User: The target is a bacterial RNA-binding S4 domain-containing protein.

Target sequence: MADAPKSVRIDKWLWAARMFKTRSSASTACSAGHVKIDGESVKASKGVKPGDRIDVLTPGGPRELEVVALGERRGPASVARTLYVDHTPAPPPKEERVVVAERERGAGRPKKKELRELRKLRGY

Starting nanobody, numbered sequentially: EVQLVESGGGLVQPGRSLTLSCAASGFTSDIDFMGWYRQAPGKQRELVAAIVADKPSYADSVKGRFTISRDNAKNSIYLQMNSLRPEDTALYYCAARDIDSNILYWGQGTQVTVSS

Predicted starting complex, target first:
């Protein structure tokens, strides 16, 4: 009987992904209807799987997340971002850009090199 | 300057196999995520398979039929698609994320059509 528990509760996953500072705040967000899958609010106990799309209202604003890995422990930001891909709308491309790029939110501050590259790409 | 180039798409009969390839170039740091997505007409783009920290993950709809692999020396990933079904018909995209910038890059897509 007993099944292997490779299922992670959405409140724990959101906390591990650093969308909320505490598990309690992640659970509260679920109860408040701030966490949705397919447009429907989900309970904090909802299990997540790779490929799930989660719409979540965080203190930093709305996020559109895709689960790419399961985790139930909270590590540093660099580990947390390996759990998801952030599809929150990116700025529109300038003119006819050859490369389609999407800046993921919540990944920490850009390095000095990244800031130079971003300034260069903005154009004048 | 960053480029992701997909190849290997085409028209195949149901039950057949295809291998997709994606070569990444122009990245100035390591890639911490590479994956395959697909988008069928009128549907949202969805994750098919990914490699994060050298561990593969799969969407339920392809588990057991598709296999993702990575050649780190060439910054390339592959998607072996076995037992193809008409519902696998879609434009398949490669995606890769730069570890330092956290910028997610996308290829132009390669069409896979499964039909008699």
């Amino acid at each position: 009987m007993a099944d292997a528990p490779k299922s992670v509760r959405i409140d724990k996953w959101l906390w591990a992904a650093r969308m909320f500072k505490t598990r309690s705040s992640a659970s509260t967000a679920c109860s408040a209807g701030h966490v949705k899958i397919d447009g429907e609010s989900v309970k904090a106990s909802k299990g997540v799987k790779p490929g799930d799309r989660i719409d979540v209202l965080t203190p930093g604003g709305p996020r559109e997340l895709e689960v790419v890995a399961l985790g139930e422990r909270r590590g540093p930001a660099s580990v947390a971002r390996t759990l998801y891909v952030d599809h929150t709308p990116a700025p529109p491309p300038k003119e006819e850009r050859v490369v389609v790029a999407e800046r993921e939110r919540g990944a920490g501050r850009p390095k000095k090199k990244e800031l130079r590259e971003l300034r260069k790409l903005r154009g004048y | 300057e960053v480029q992701l180039v997909e190849s290997g798409g085409g028209l195949v009969q149901p039950g057949r196999s295809l291998t997709l390839s994606c070569a990444a170039s122009g990245f100035t740091s390591d890639i911490d995520f590479m994956g395959w997505y697909r988008q069928a007409p009128g549907k949202q783009r969805e994750l098919v398979a990914a490699i994060v920290a050298d561990k593969p993950s799969y969407a339920d709809s392809v588990k057991g039929r598709f296999t993702i692999s990575r050649d780190n020396a060439k910054n390339s990933i592959y998607l072996q698609m076995n037992s193809l079904r008409p519902e696998d018909t879609a434009l398949y995209y490669c995606a890769a994320r730069d570890i330092d910038s956290n910028i997610l890059y996308w290829g132009q897509g390669t069409q896979v059509t499964v039909s008699s």

Model: All structures and outcomes here are computed predictions, untested by experiment.

User: What do Phe33Ser, Val52Ile and Arg97Gly do to the nanobody?

Model: Phe33 rests against target Val68 and Val85, Val52 meets target Thr82, and Arg97 hydrogen-bonds to the target backbone at Arg81 and Tyr84. The mutant ranks far worse and has no reliable pose. Losing both an aromatic ring and hydrogen bonds may be responsible. The starting sequence remains the working design.

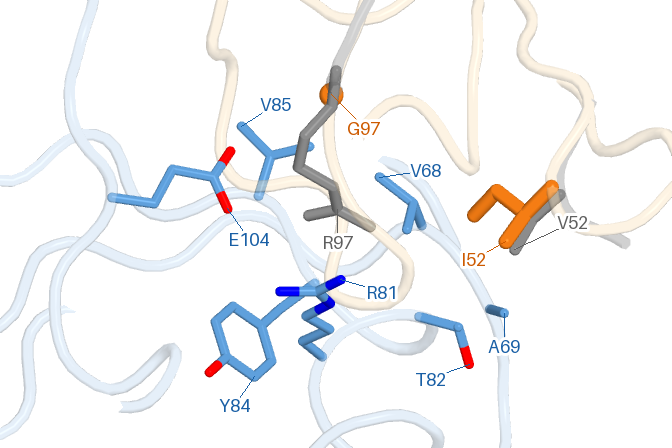
Arg97Gly and Val52Ile are overlaid on the earlier pose near target Arg81, Thr82 and Tyr84, with old side chains gray, new ones orange and target residues blue. In every panel, a dashed line is a polar contact in that particular model; the text follows the consensus of the predictions, so the two can differ.

User: What about Asp98Thr in CDR3?

Model: Asp98 has no steady target contact. This mutant ranks far better and becomes the working design. The pose shifts, and Thr98 forms a backbone hydrogen bond with target Arg81. Binder Asp60 and Arg97 also gain packing against target Lys49 and Arg81, respectively. Since the new bond involves backbone, threonine may help by changing how the loop sits.

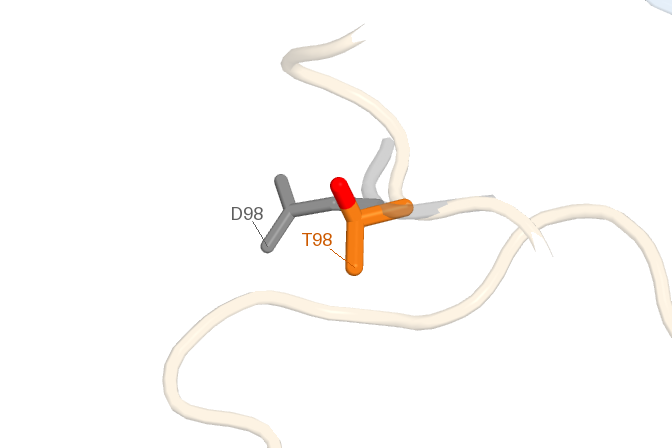
Asp98Thr is shown with no target residue close enough to draw.

User: How does Val52Gln fare?

Model: Val52, in CDR2, now lies against target Val68 and Thr82. Glutamine ranks far worse, leaving the binder's placement uncertain. A longer, polar side chain probably fits poorly against those methyl groups.

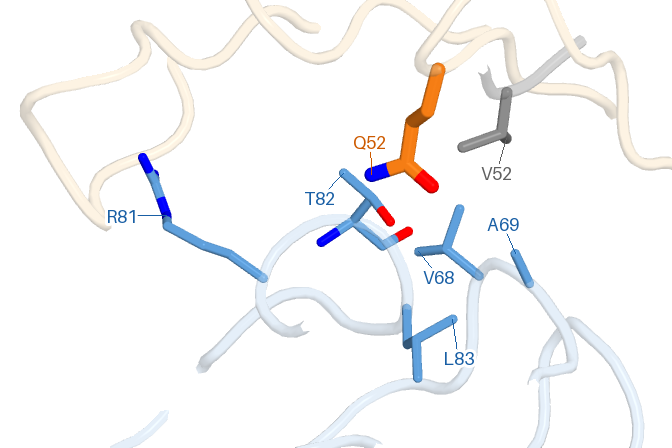
Val52Gln appears beside target Val68, Ala69 and Thr82.

User: And Phe33Leu, Tyr58Lys and Arg97Pro together?

Model: Phe33 contacts target Val68 and Val85, and Tyr58 grazes target Pro50. Arg97 makes its backbone bonds and leans on target Arg81 despite their like charges. The combination ranks far worse, with no dependable pose. Proline cannot supply arginine's hydrogen bonds and may distort CDR3, though any of the mutations could contribute.

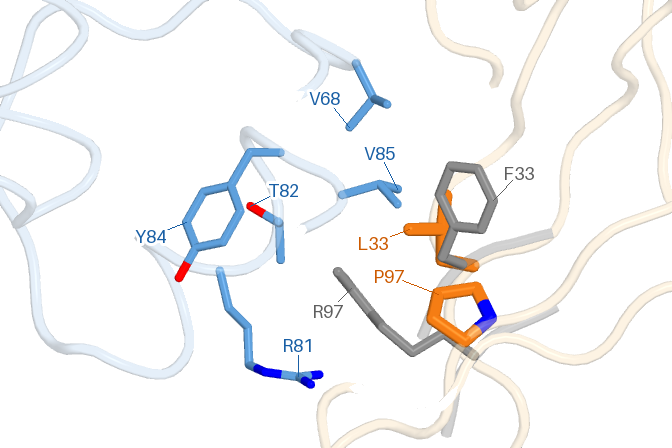
Arg97Pro and Phe33Leu are overlaid on the earlier pose near target Val68, Arg81 and Val85.

User: What does Arg97Ile do alone?

Model: It replaces the side chain that bonds to the target backbone at Arg81 and Tyr84. The result ranks far worse and cannot be placed reliably. Arginine's reach and hydrogen-bond donors apparently outweigh any repulsion from target Arg81.

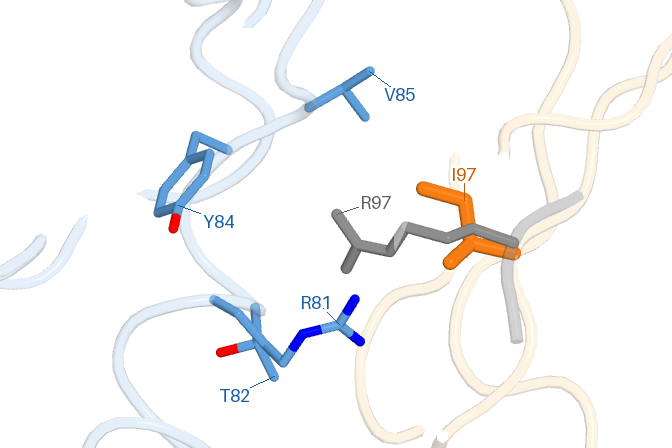
Arg97Ile is overlaid on the earlier pose beside target Arg81 and Tyr84.

User: What happens with Leu104Asp?

Model: Leu104, in CDR3, sits against target Val85. With aspartate, the design ranks far worse and its contacts are uncertain. A carboxylate is likely costly to shield from water beside a nonpolar valine.

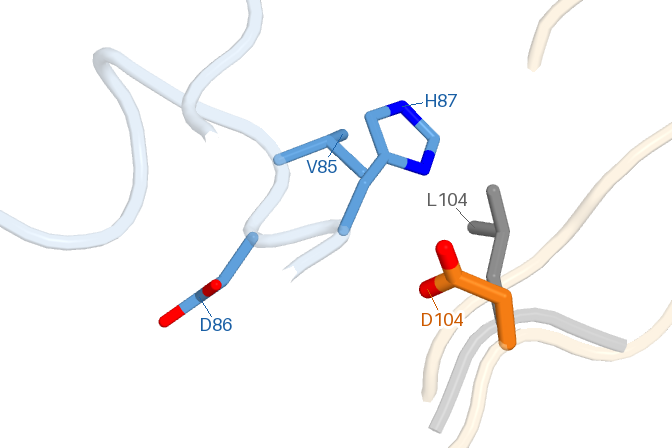
Leu104Asp is overlaid on the earlier pose near target Val85, Asp86 and His87.

User: And Asp32Arg in CDR1?

Model: Asp32 forms a salt bridge with target Arg81. Reversing the charge ranks far worse, and no convincing pose emerges. The likely cause is that attraction becomes repulsion.

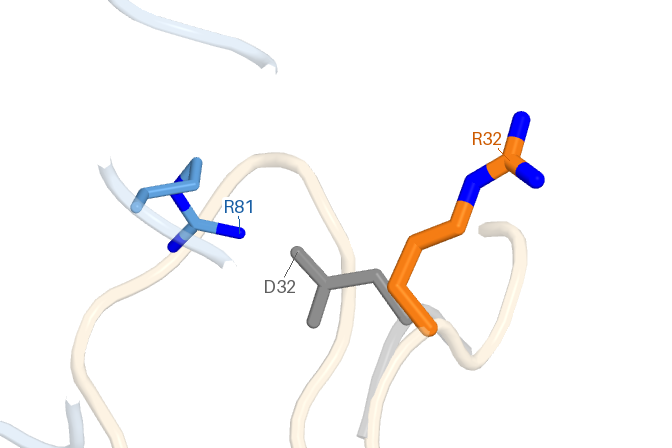
Asp32Arg is overlaid on the earlier pose beside target Arg81.

User: How about Phe33Trp?

Model: The phenylalanine ring spans target Val68 and Val85. Tryptophan ranks far worse, without a trustworthy pose. Its double ring may be too bulky for this space.

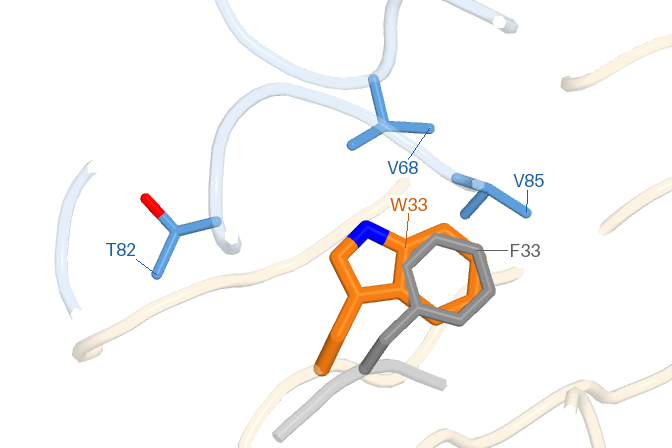
Phe33Trp is shown with target Val68, Thr82 and Val85.

User: What comes of Asp32Phe?

Model: This again replaces the acid paired with target Arg81. The mutant ranks far worse, and its placement is unresolved. Since a neutral residue also fares badly, the salt bridge itself probably matters, although added bulk could contribute.

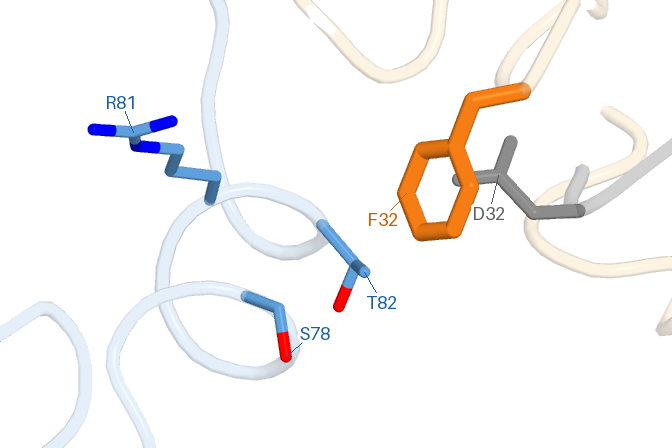
Asp32Phe appears near target Ser78, Arg81 and Thr82.

User: What about Asp32Glu, Asp54Gly and Ser57Asn?

Model: Asp32 pairs with target Arg81. In CDR2, Asp54 has no steady contact, while Ser57 hydrogen-bonds to the backbone of target Val68. This mutant ranks better, and all three mutations enter the working design.

Glu32 keeps the salt bridge and adds packing against target Arg81. Asn57 lies against target Val68 and Ala69 in place of the hydrogen bond, and Gly54 has no steady partner. Binder Leu47 loses its packing with target Val68, as does binder Arg97 with target Arg81. The extra reach at 32 and 57 may help, but no single mutation can be credited.

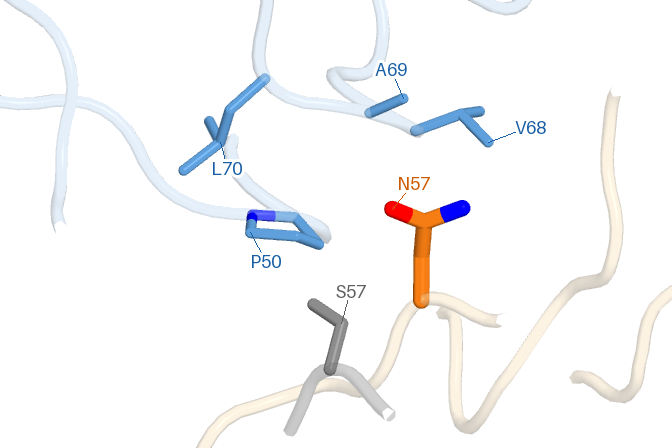
Ser57Asn is shown beside target Pro50, Val68 and Ala69.

User: How do Tyr58Ile, Thr98Asp and Ser101Leu fare?

Model: Tyr58 brushes target Pro50. Thr98 now only skims target Arg81, with which binder Ser101 makes a backbone hydrogen bond. Together they rank far worse, giving no clear pose. Restoring Asp98 undoes an earlier gain and is a plausible cause, though the others may share the blame.

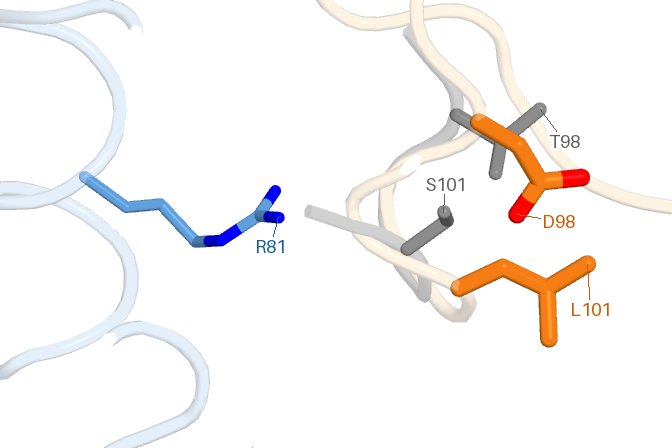
Ser101Leu and Thr98Asp are overlaid on the earlier pose near target Arg81.

User: What does Phe33Leu do by itself?

Model: Phe33 still covers target Val68 and Val85. Leucine ranks far worse. The binder adopts a different pose, with Leu33 against target Thr82, suggesting that hydrophobicity alone is not enough here.

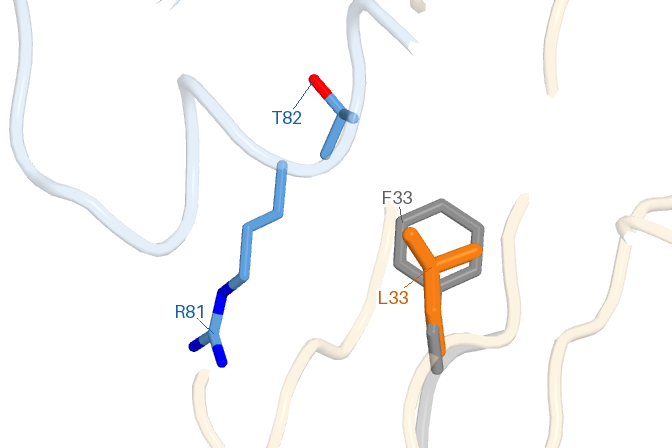
Phe33Leu appears near target Arg81 and Thr82, with the old binder overlaid on the new pose.

User: And Ala50Val, Ile99Leu and Leu104Asp?

Model: The existing contacts are all light: Ala50 with target Val68, Ile99 with target Arg81, and Leu104 with target Val85 and His87. The trio ranks far worse and lacks a credible pose. Leu104Asp was damaging alone and may be sufficient, so little can be inferred about the others.

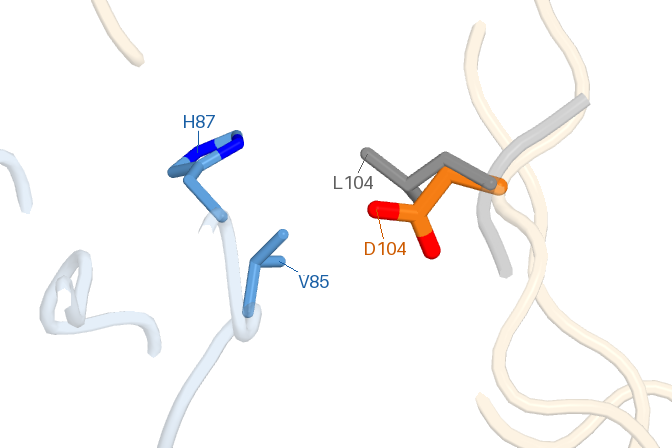
Leu104Asp is shown with target Val85 and His87.

User: What happens with Glu32Tyr, Ala50Val and Asn57Phe?

Model: Glu32 bridges to target Arg81, Ala50 grazes target Val68, and Asn57 contacts target Val68 and Ala69. This set ranks far worse, with no reliable arrangement. Losing the acid fits the earlier results at 32, though crowding in CDR2 could also matter.

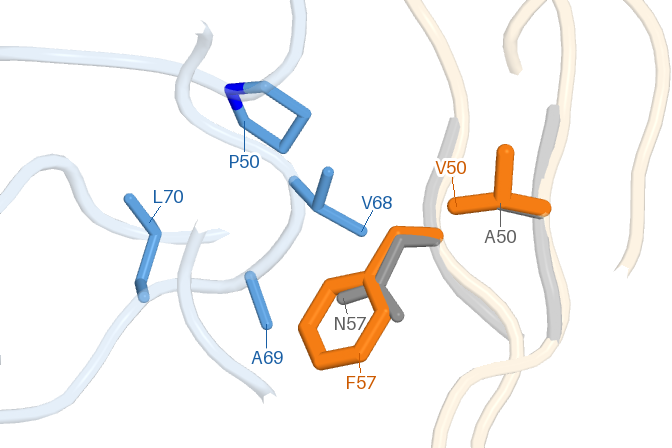
Asn57Phe and Ala50Val are overlaid on the earlier pose near target Pro50, Val68 and Ala69.

User: How does Phe33Ile fare?

Model: It replaces the ring lying on target Val68 and Val85. Isoleucine ranks better and joins the working design. Ile33 rests against target Thr82, while binder Val52 gains contact with target Ala69 and binder Asn57 with target Pro50. Leucine also reaches target Thr82, so that contact does not explain the gain. Branching nearer the backbone may give isoleucine a shape that lets CDR2 settle closer.

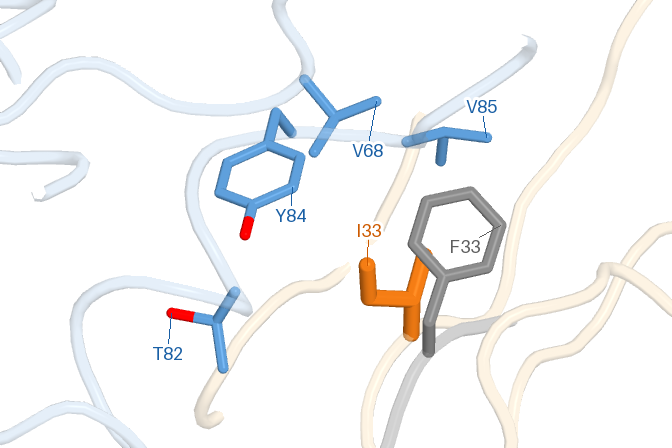
Phe33Ile appears among target Val68, Thr82 and Val85.

User: What about Asn57Lys?

Model: Asn57 now nestles against target Pro50, Val68 and Ala69. Lysine ranks far worse, and the pose becomes uncertain. A long, charged side chain probably suits this largely nonpolar patch poorly.

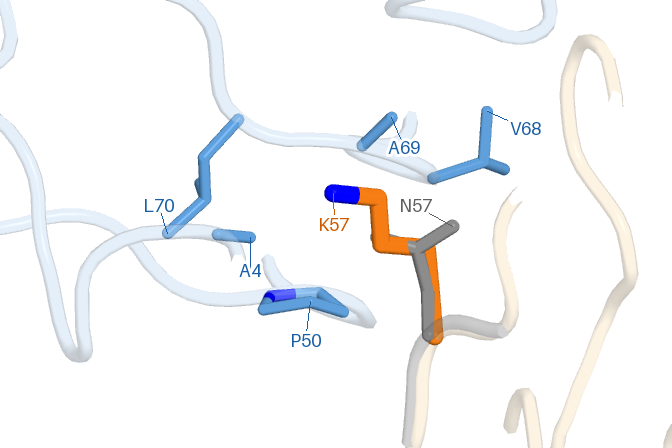
Asn57Lys is overlaid on the earlier pose beside target Pro50, Val68 and Ala69.

User: And Asn57Phe alone?

Model: Asn57 starts with the same three target neighbors. The mutant ranks far worse, with no dependable placement. As lysine and phenylalanine both fare badly while serine and asparagine are accommodated, size may be the limit.

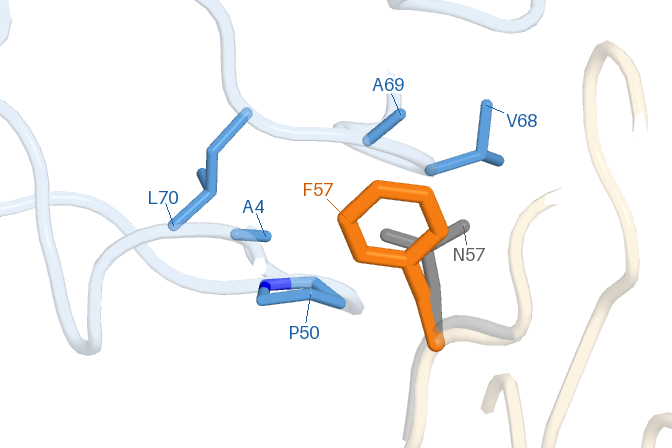
Asn57Phe is overlaid on the earlier pose near target Pro50, Val68 and Ala69.

User: Which design ranks best overall?

Model: The one carrying Asp32Glu, Phe33Ile, Asp54Gly, Ser57Asn and Asp98Thr. It ranks far better than the start, and its interface is predicted with confidence.

Final sequence: EVQLVESGGGLVQPGRSLTLSCAASGFTSDIEIMGWYRQAPGKQRELVAAIVAGKPNYADSVKGRFTISRDNAKNSIYLQMNSLRPEDTALYYCAARTIDSNILYWGQGTQVTVSS

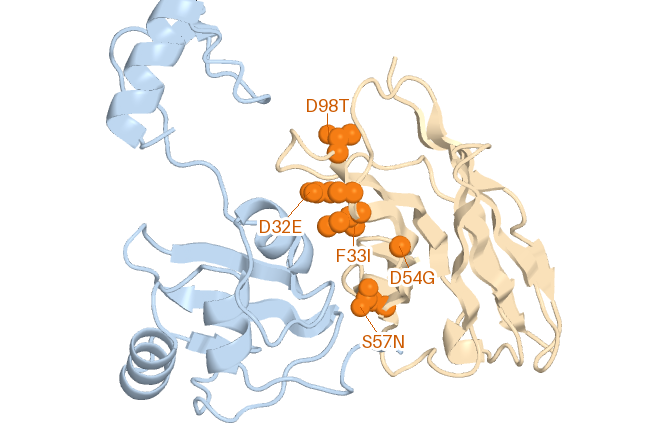
The whole complex shows the target in pale blue, the binder in pale orange and the changed side chains as orange spheres.

User: What does this target want from a binder?

Model: The predictions favor surrounding target Arg81. An acid at binder position 32 supplies a salt bridge, Ile99 and Ser101 make backbone hydrogen bonds, and Asn102 adds another hydrogen bond. They also favor arginine at 97, reaching the target backbone at Arg81 and Tyr84, and threonine over aspartate at 98.

The packing appears to need closely fitted side chains: Ile33 on target Thr82, Val52 on target Ala69 and Thr82, Leu104 on target Val85, and a compact residue such as Asn57 against target Pro50, Val68 and Ala69. Framework residues Tyr37, Arg45, Leu47 and Asp60 also contact the target, but no mutant tests them.

The predictions argue against removing the acid at 32 or the arginine at 97, and against leucine or tryptophan at 33, glutamine at 52, large side chains at 57 and aspartate at 104.